The target was a DUF2255 family protein, and the binder was a nanobody. The site combined a hydrophobic stretch of strand with neighbouring loops and helices carrying aromatic, polar and charged residues.

Target sequence: MTPTTSPGTPTPPQRDGAAAGAGWSSTDLDRLGSAGELRIASRRADGSLRPFVIIWVTRVDDAIYVRSAHGVDNPWYRRALASGRGRISAGGVERDVRFEVPDASVHEAIDTASHAKYDRYGPGPVGAITGPHAWPATLRLVRGGLVD

Starting nanobody sequence: QVQLVESGGGLVQPGGSLRLSCAASGFTFFFYIMNWVRQPPGKGLEWVSGISRDFGTKTYADSVEGRFTIIRDNDKKMVYLQMTSLKTEDTAVYYCAKDVDNQFDDSEFLRRLISEGQGTQVTVSS

Co-folded model of the target and the binder:
Amino acid sequence: MTPTTSPGTPTPPQRDGAAAGAGWSSTDLDRLGSAGELRIASRRADGSLRPFVIIWVTRVDDAIYVRSAHGVDNPWYRRALASGRGRISAGGVERDVRFEVPDASVHEAIDTASHAKYDRYGPGPVGAITGPHAWPATLRLVRGGLVD
Amino acid sequence: QVQLVESGGGLVQPGGSLRLSCAASGFTFFFYIMNWVRQPPGKGLEWVSGISRDFGTKTYADSVEGRFTIIRDNDKKMVYLQMTSLKTEDTAVYYCAKDVDNQFDDSEFLRRLISEGQGTQVTVSS
């Protein structure tokens, strides 16, 4: 399925500090928040994509978060953090993204939303991505629409 | 206790086919992504294929795309790898592994994933 962009609709200015980024549309937020799994890939220095991996994805308010089930040493996490850029595919949404370290205050909200979404898979898998041990391996996904 | 039992390996000529099986027990099977990982002779582990919990996504290493198919049966708690057009470079011990997410291109990390299985040998030779 080809991702749909909304040509001619400018992204509103955001208060995102040092980086210029586009917010997620409400349609993208709904689809990403409802998707059971997300495919994520980081970009290499030459701009090529690494292979996609399958992970879980959690929406909190107007933001989208992912976590490593294997902590900060997990290769997909390390590469995403180091490059800062990649691409995601979930729920019919395929978008270029930037990876950001989230504000420390959000982690309990991510835990709550992740439990609500994924507890049906039992405490083993959910426990890998919830709780203080999982917080350091969290990324916020920011849509990279400003550079087109 | 967690057990993953691989079977179906053997000796086959180039261009041939094999179907590997993995029988899972001791855990709630549908909770996990399932993977195939292989170790070629004298090399580190490489990820081969993964399949999501609800069959929505199948992923493959570039070297096997179009030739291998991963299949899961949640009722029987089985994972299969249907291999066709086999090449000598497919010679390896093949392992099945469970994970919350899947991983690529880190031999040491993959070693931790395969700790529940014994592997099955595939040898592709004339």

Residues are numbered sequentially along each chain, not by an antibody scheme. All structures and effects on binding were a prediction model's estimates, presumably sensible but never measured. Each design was compared with the parent sequence, the best one up to that point.

F30->R/D99->T came out ahead of the starting nanobody in the prediction. F30 had rested against target Y121, whereas R30 found no stable partner. T99 kept the packing against target H70 but gave up the aspartate's hydrogen bond. New hydrogen bonds joined the binder's V100 backbone to target H70, binder D101 to target N74, and binder D54 to target Y121. Neither change could be credited alone, and both entered the parent sequence.

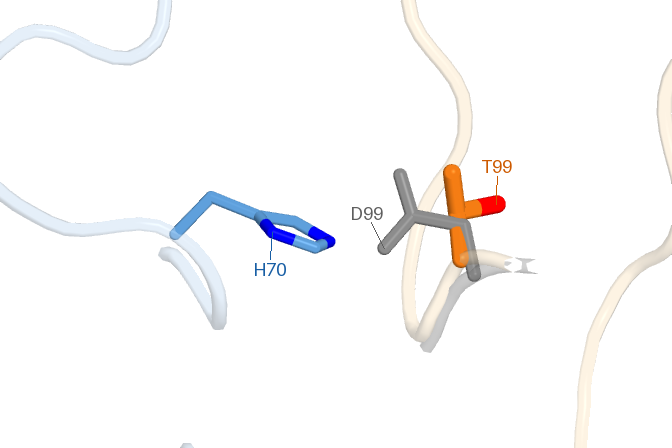
D99->T beside target H70, with the old side chain gray, the new one orange and target residues blue. In every panel, a dashed line is a polar contact in that particular model; some don't hold up in repeat predictions, and the text doesn't count them.

S52->N finished level with the parent sequence and was not kept. Serine had only grazed target E37 and I54, while asparagine hydrogen-bonded to E37. Binder R53 lost its salt bridge to that same glutamate and contact with target I54 thinned, so the gain and losses may have cancelled.

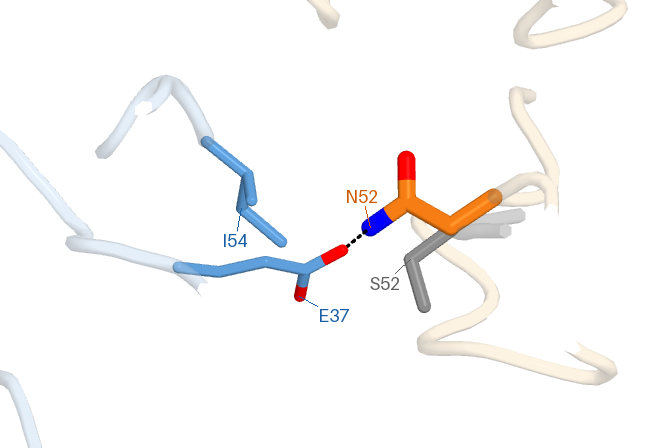
S52->N with target E37 and I54.

With N102->G, the design came out far ahead and became the parent sequence. Glycine gave up the asparagine side chain's contacts with target I54 but preserved the hydrogen bond between the backbones. Next door, binder D101 gained packing against target A69 and H70 and a hydrogen bond from its backbone to H70. Glycine's small size and flexibility probably let the loop settle more closely into the site.

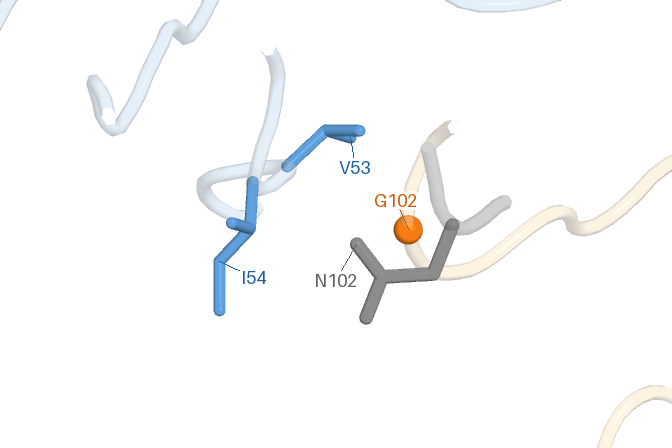
N102->G with target V53 and I54.

D54->N left the prediction essentially unchanged and was not adopted. Both side chains hydrogen-bonded to target Y121, suggesting that a neutral polar group could serve here about as well as a charged one.

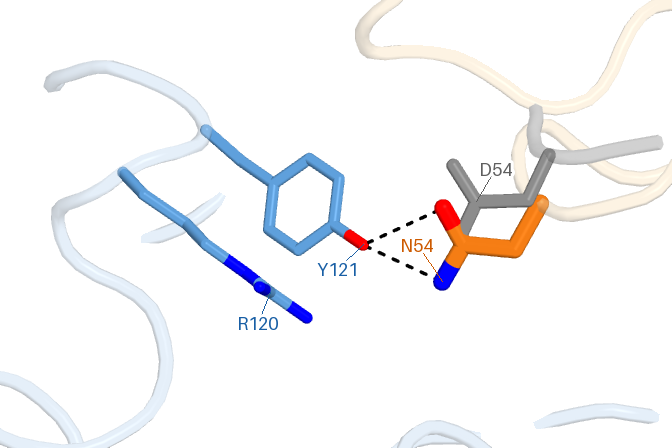
D54->N with target R120 and Y121.

D101->L came out far behind. Aspartate had hydrogen-bonded to target N74, W76 and the A69 backbone, and through its own backbone to H70. Leucine packed against target I55, W56 and A69 but made none of these bonds, and binder F31, Y32 and T99 also lost contacts. Hydrophobic packing apparently could not replace the polar network around the carboxylate.

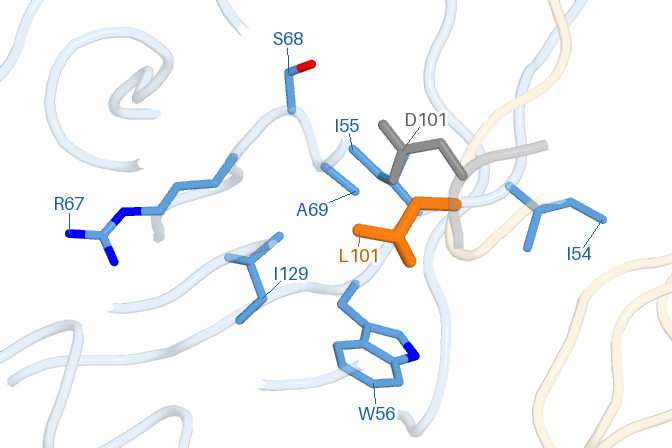
D101->L among target I54, I55, W56, R67, S68, A69 and I129.

The prediction put T99->L far behind the parent sequence. Threonine had packed against target H70, which leucine only brushed. The histidine also lost its hydrogen bond with the binder's V100 backbone and its packing with binder D101 and F104. The larger side chain may have disturbed how the whole loop met H70.

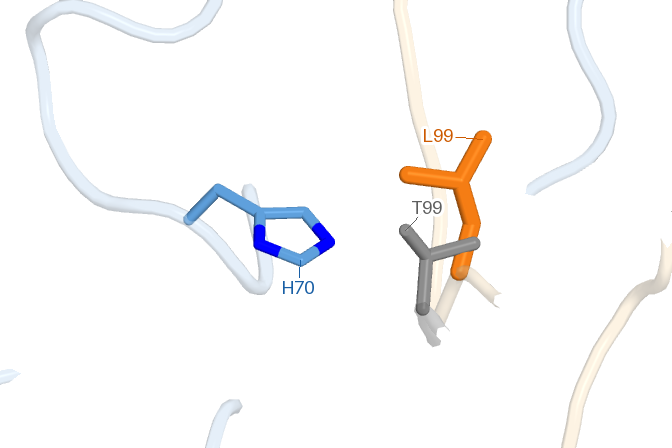
T99->L beside target H70.

R53->G/T57->V fell far behind. In the parent sequence, R53 had formed a salt bridge with target E37 and lain against W56 and Y121, while T57 touched target I54. The variant could not be placed reliably on the target, so its contacts offered no explanation. Loss of the long arginine was a plausible cause, but its effect was not isolated.

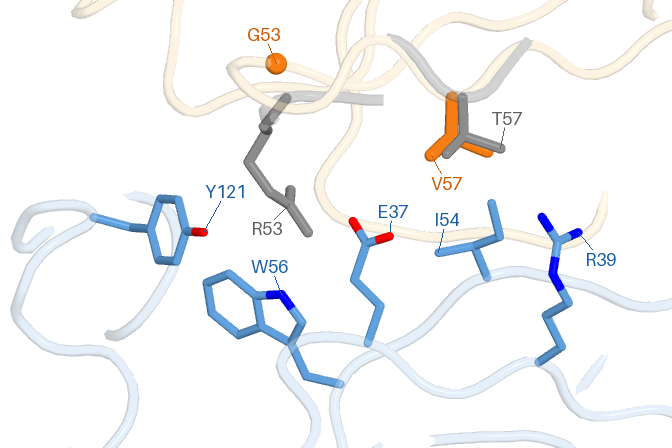
R53->G/T57->V overlaid on the parent pose, with target E37, R39, I54, W56 and Y121.

F104->A came out ahead and was carried forward. The phenyl ring had packed against target H70 and N74, whereas alanine only skimmed target V53 and R79. R79 exchanged its salt bridge with binder D105 for one with binder D106 and gained a hydrogen bond to the D105 backbone. Removing the ring may have let this acidic stretch sit better against the target's basic helix.

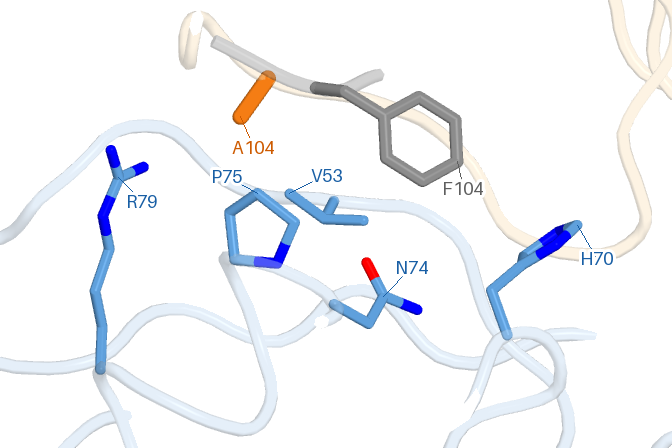
F104->A with target V53, H70, N74, P75 and R79.

F109->S landed behind the new parent sequence. Phenylalanine had covered target H70, D73, N74 and P75, while serine scarcely reached P75. Salt bridges from binder D106 to target R79 and from binder R112 to target D73 also disappeared. Added packing on target I54 elsewhere did not seem to make up for the broad aromatic surface.

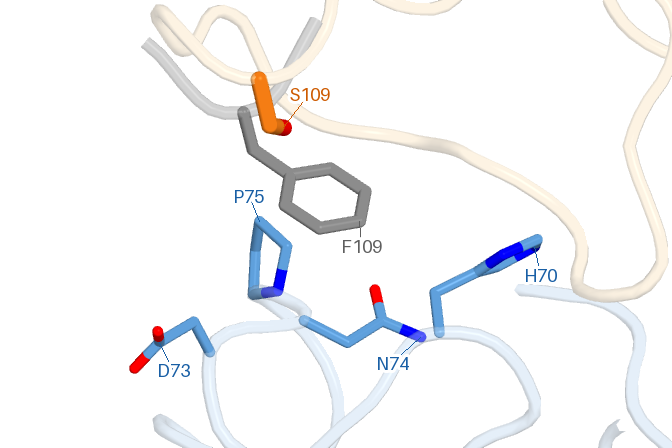
F109->S with target H70, D73, N74 and P75.

The design carrying F31->L/T99->L came out far behind. F31 had spanned target Y121, G122 and P125, but L31 reached only Y121. L99 still packed against target H70, yet the backbones of binder V100 and D101 lost their hydrogen bonds to it. Because T99->L had already done poorly alone, the cost of F31->L remained uncertain.

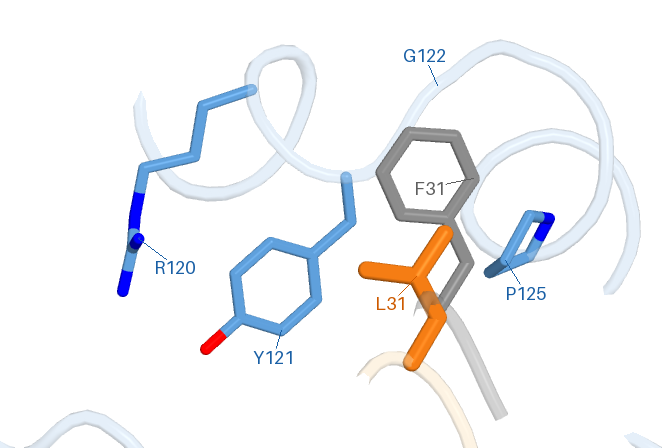
F31->L with target R120, Y121, G122 and P125.

For D101->W/F109->Q, the result was far behind in the prediction, and the binder shifted on the target. Tryptophan replaced the aspartate's hydrogen bonds with packing against target I55, W56, A69, P125, A128 and I129. Glutamine made only glancing contact with the patch F109 had covered. Either change could have contributed, since each removed a side chain favored in earlier comparisons.

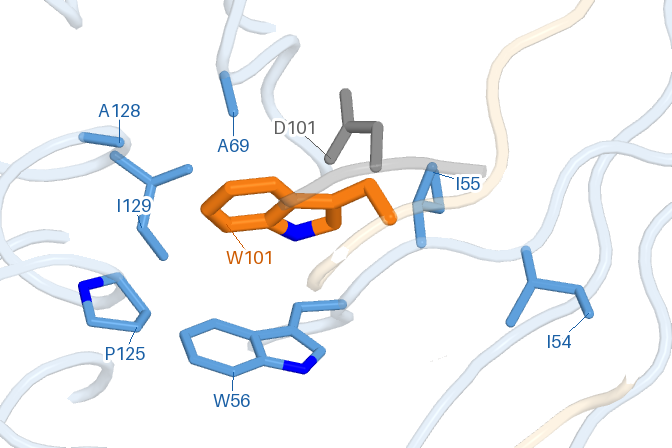
D101->W among target I54, I55, W56, A69, P125, A128 and I129.

I33->F/D101->W ended far behind the parent sequence. F33 packed against target E37 and I54, where isoleucine had made little contact. W101 lay against much of the aspartate's old site, including target H70, N74 and W76, but without its hydrogen bonds, and binder T99 and V100 lost contacts with target H70. This again suggested that bulk was no substitute for the polar network, although F33 was not tested alone.

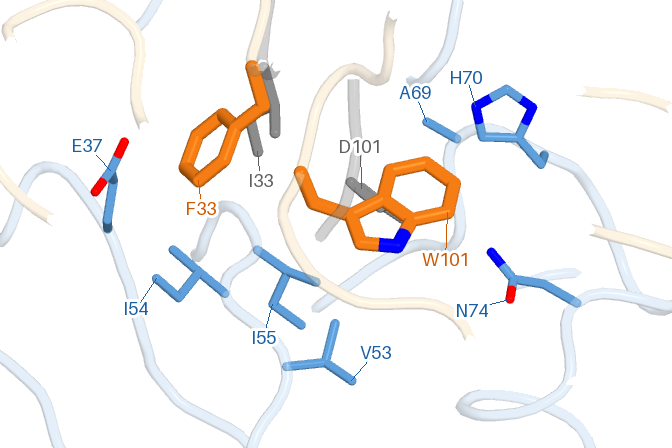
I33->F/D101->W with target E37, V53, I54, I55, A69, H70 and N74.

G102->M put the design far behind. Methionine retained the backbone hydrogen bond with target I54 and added packing on V53 and I54. However, binder D54 no longer packed against target Y121, and binder D106 lost its salt bridge to target R79. These losses did not clearly account for so large a drop; a side chain here may have strained the loop.

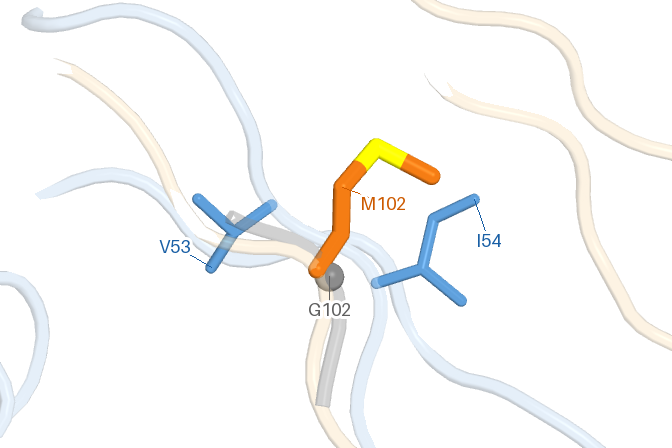
G102->M with target V53 and I54.

D106->S came out about even, and the parent sequence was retained. Aspartate had touched target P75 and formed salt bridges with R78 and R79, while serine held no lasting contact. Binder D105 took over a salt bridge to target R79, which may have compensated.

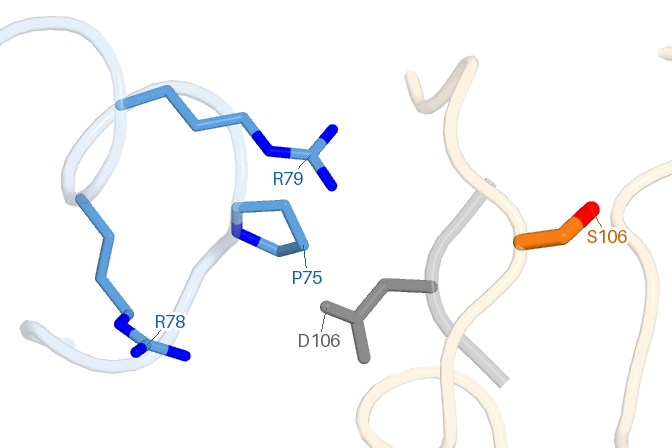
D106->S with target P75, R78 and R79.

R53->N/G102->Y trailed far behind in the prediction. Asparagine lost the arginine's packing against target W56 and Y121, and neighbouring binder D54 lost its hold on target R120 and Y121. Tyrosine merely grazed target V53 and I54, without the backbone hydrogen bond that glycine had made. Separate parts of the interface were disturbed together, so the cost could not be divided between them.

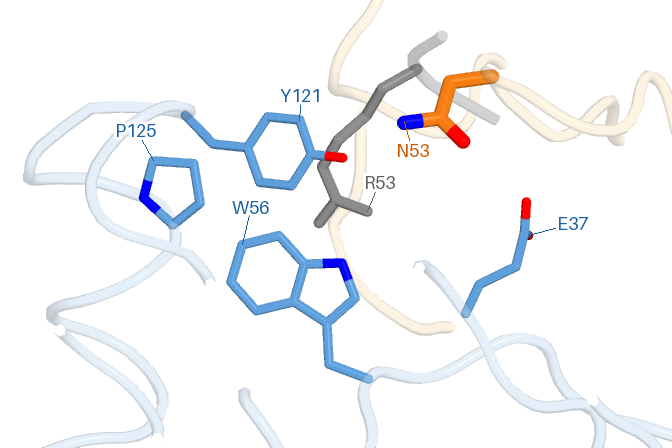
R53->N with target E37, W56, Y121 and P125.

Combining Y32->W/D105->L left the design far behind. Tryptophan kept the contact with target P125 and extended it to G124, but leucine lost the backbone hydrogen bond from position 105 to target R79. The salt bridge from binder D106 to R79 went too, as did packing of binder D101 on target W76 and binder F109 on target D73. A hydrophobic residue may have suited the basic helix poorly, though the larger ring at 32 could also have been responsible.

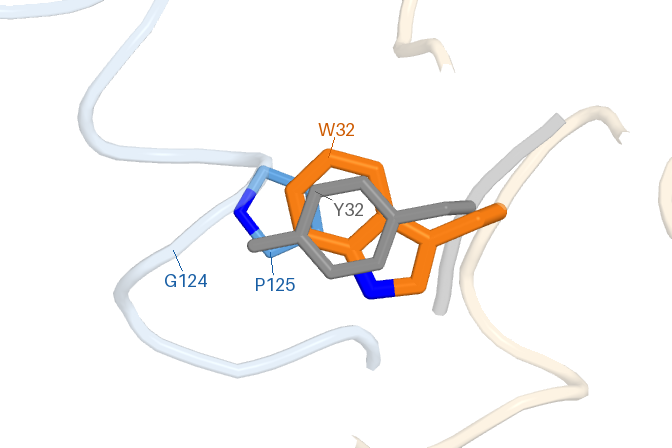
Y32->W with target G124 and P125.

Q103->Y came out behind. Glutamine had touched the target only lightly, whereas tyrosine packed against target H70, N74 and P75, a patch already covered by binder F109. Binder T99 lost contact with H70, and the binder's D105 backbone lost its bond to target R79. As with F104, a ring in this part of the loop may have displaced more useful interactions.

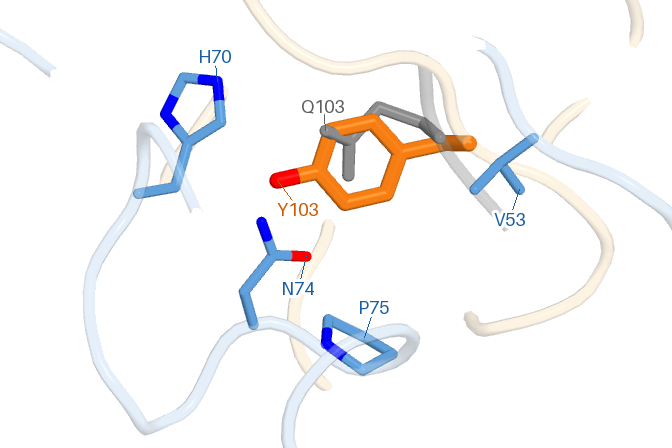
Q103->Y with target V53, H70, N74 and P75.

The best design overall carried F30->R/D99->T/N102->G/F104->A. It came out far ahead of the starting nanobody, with a confidently predicted interface.

Final nanobody sequence: QVQLVESGGGLVQPGGSLRLSCAASGFTFRFYIMNWVRQPPGKGLEWVSGISRDFGTKTYADSVEGRFTIIRDNDKKMVYLQMTSLKTEDTAVYYCAKTVDGQADDSEFLRRLISEGQGTQVTVSS

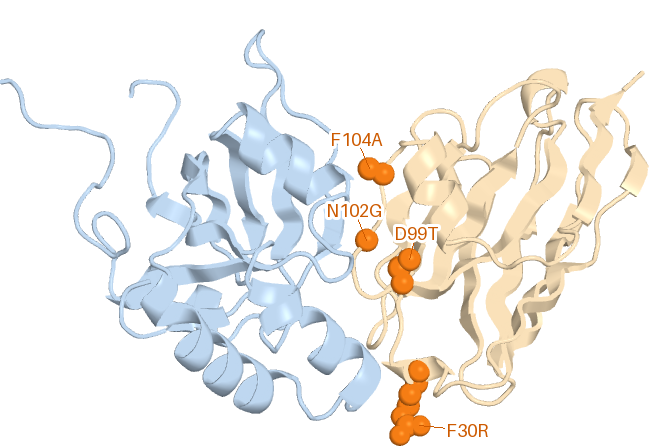
The final complex, with the target pale blue, the binder pale orange and side chains that differ from the start as orange spheres.

The predictions favored a binder built around D101, whose side chain hydrogen-bonded to target N74, W76 and the A69 backbone. They preferred compact residues nearby: threonine at 99 against target H70, glycine at 102 against the target I54 backbone, and alanine over phenylalanine at 104. An aromatic ring suited binder position 109, over target H70 and D73 to P75. On the other flank, binder F31, Y32 and R53 covered target W56, Y121 and P125, although their individual importance was not isolated. Binder position 54 accepted aspartate or asparagine, and D106 appeared dispensable when D105 could pair with target R79. The predictions argued against hydrophobic replacements at 101, leucine at 99, a small polar residue at 109 and added bulk at 102 to 104, even where that bulk made new contacts.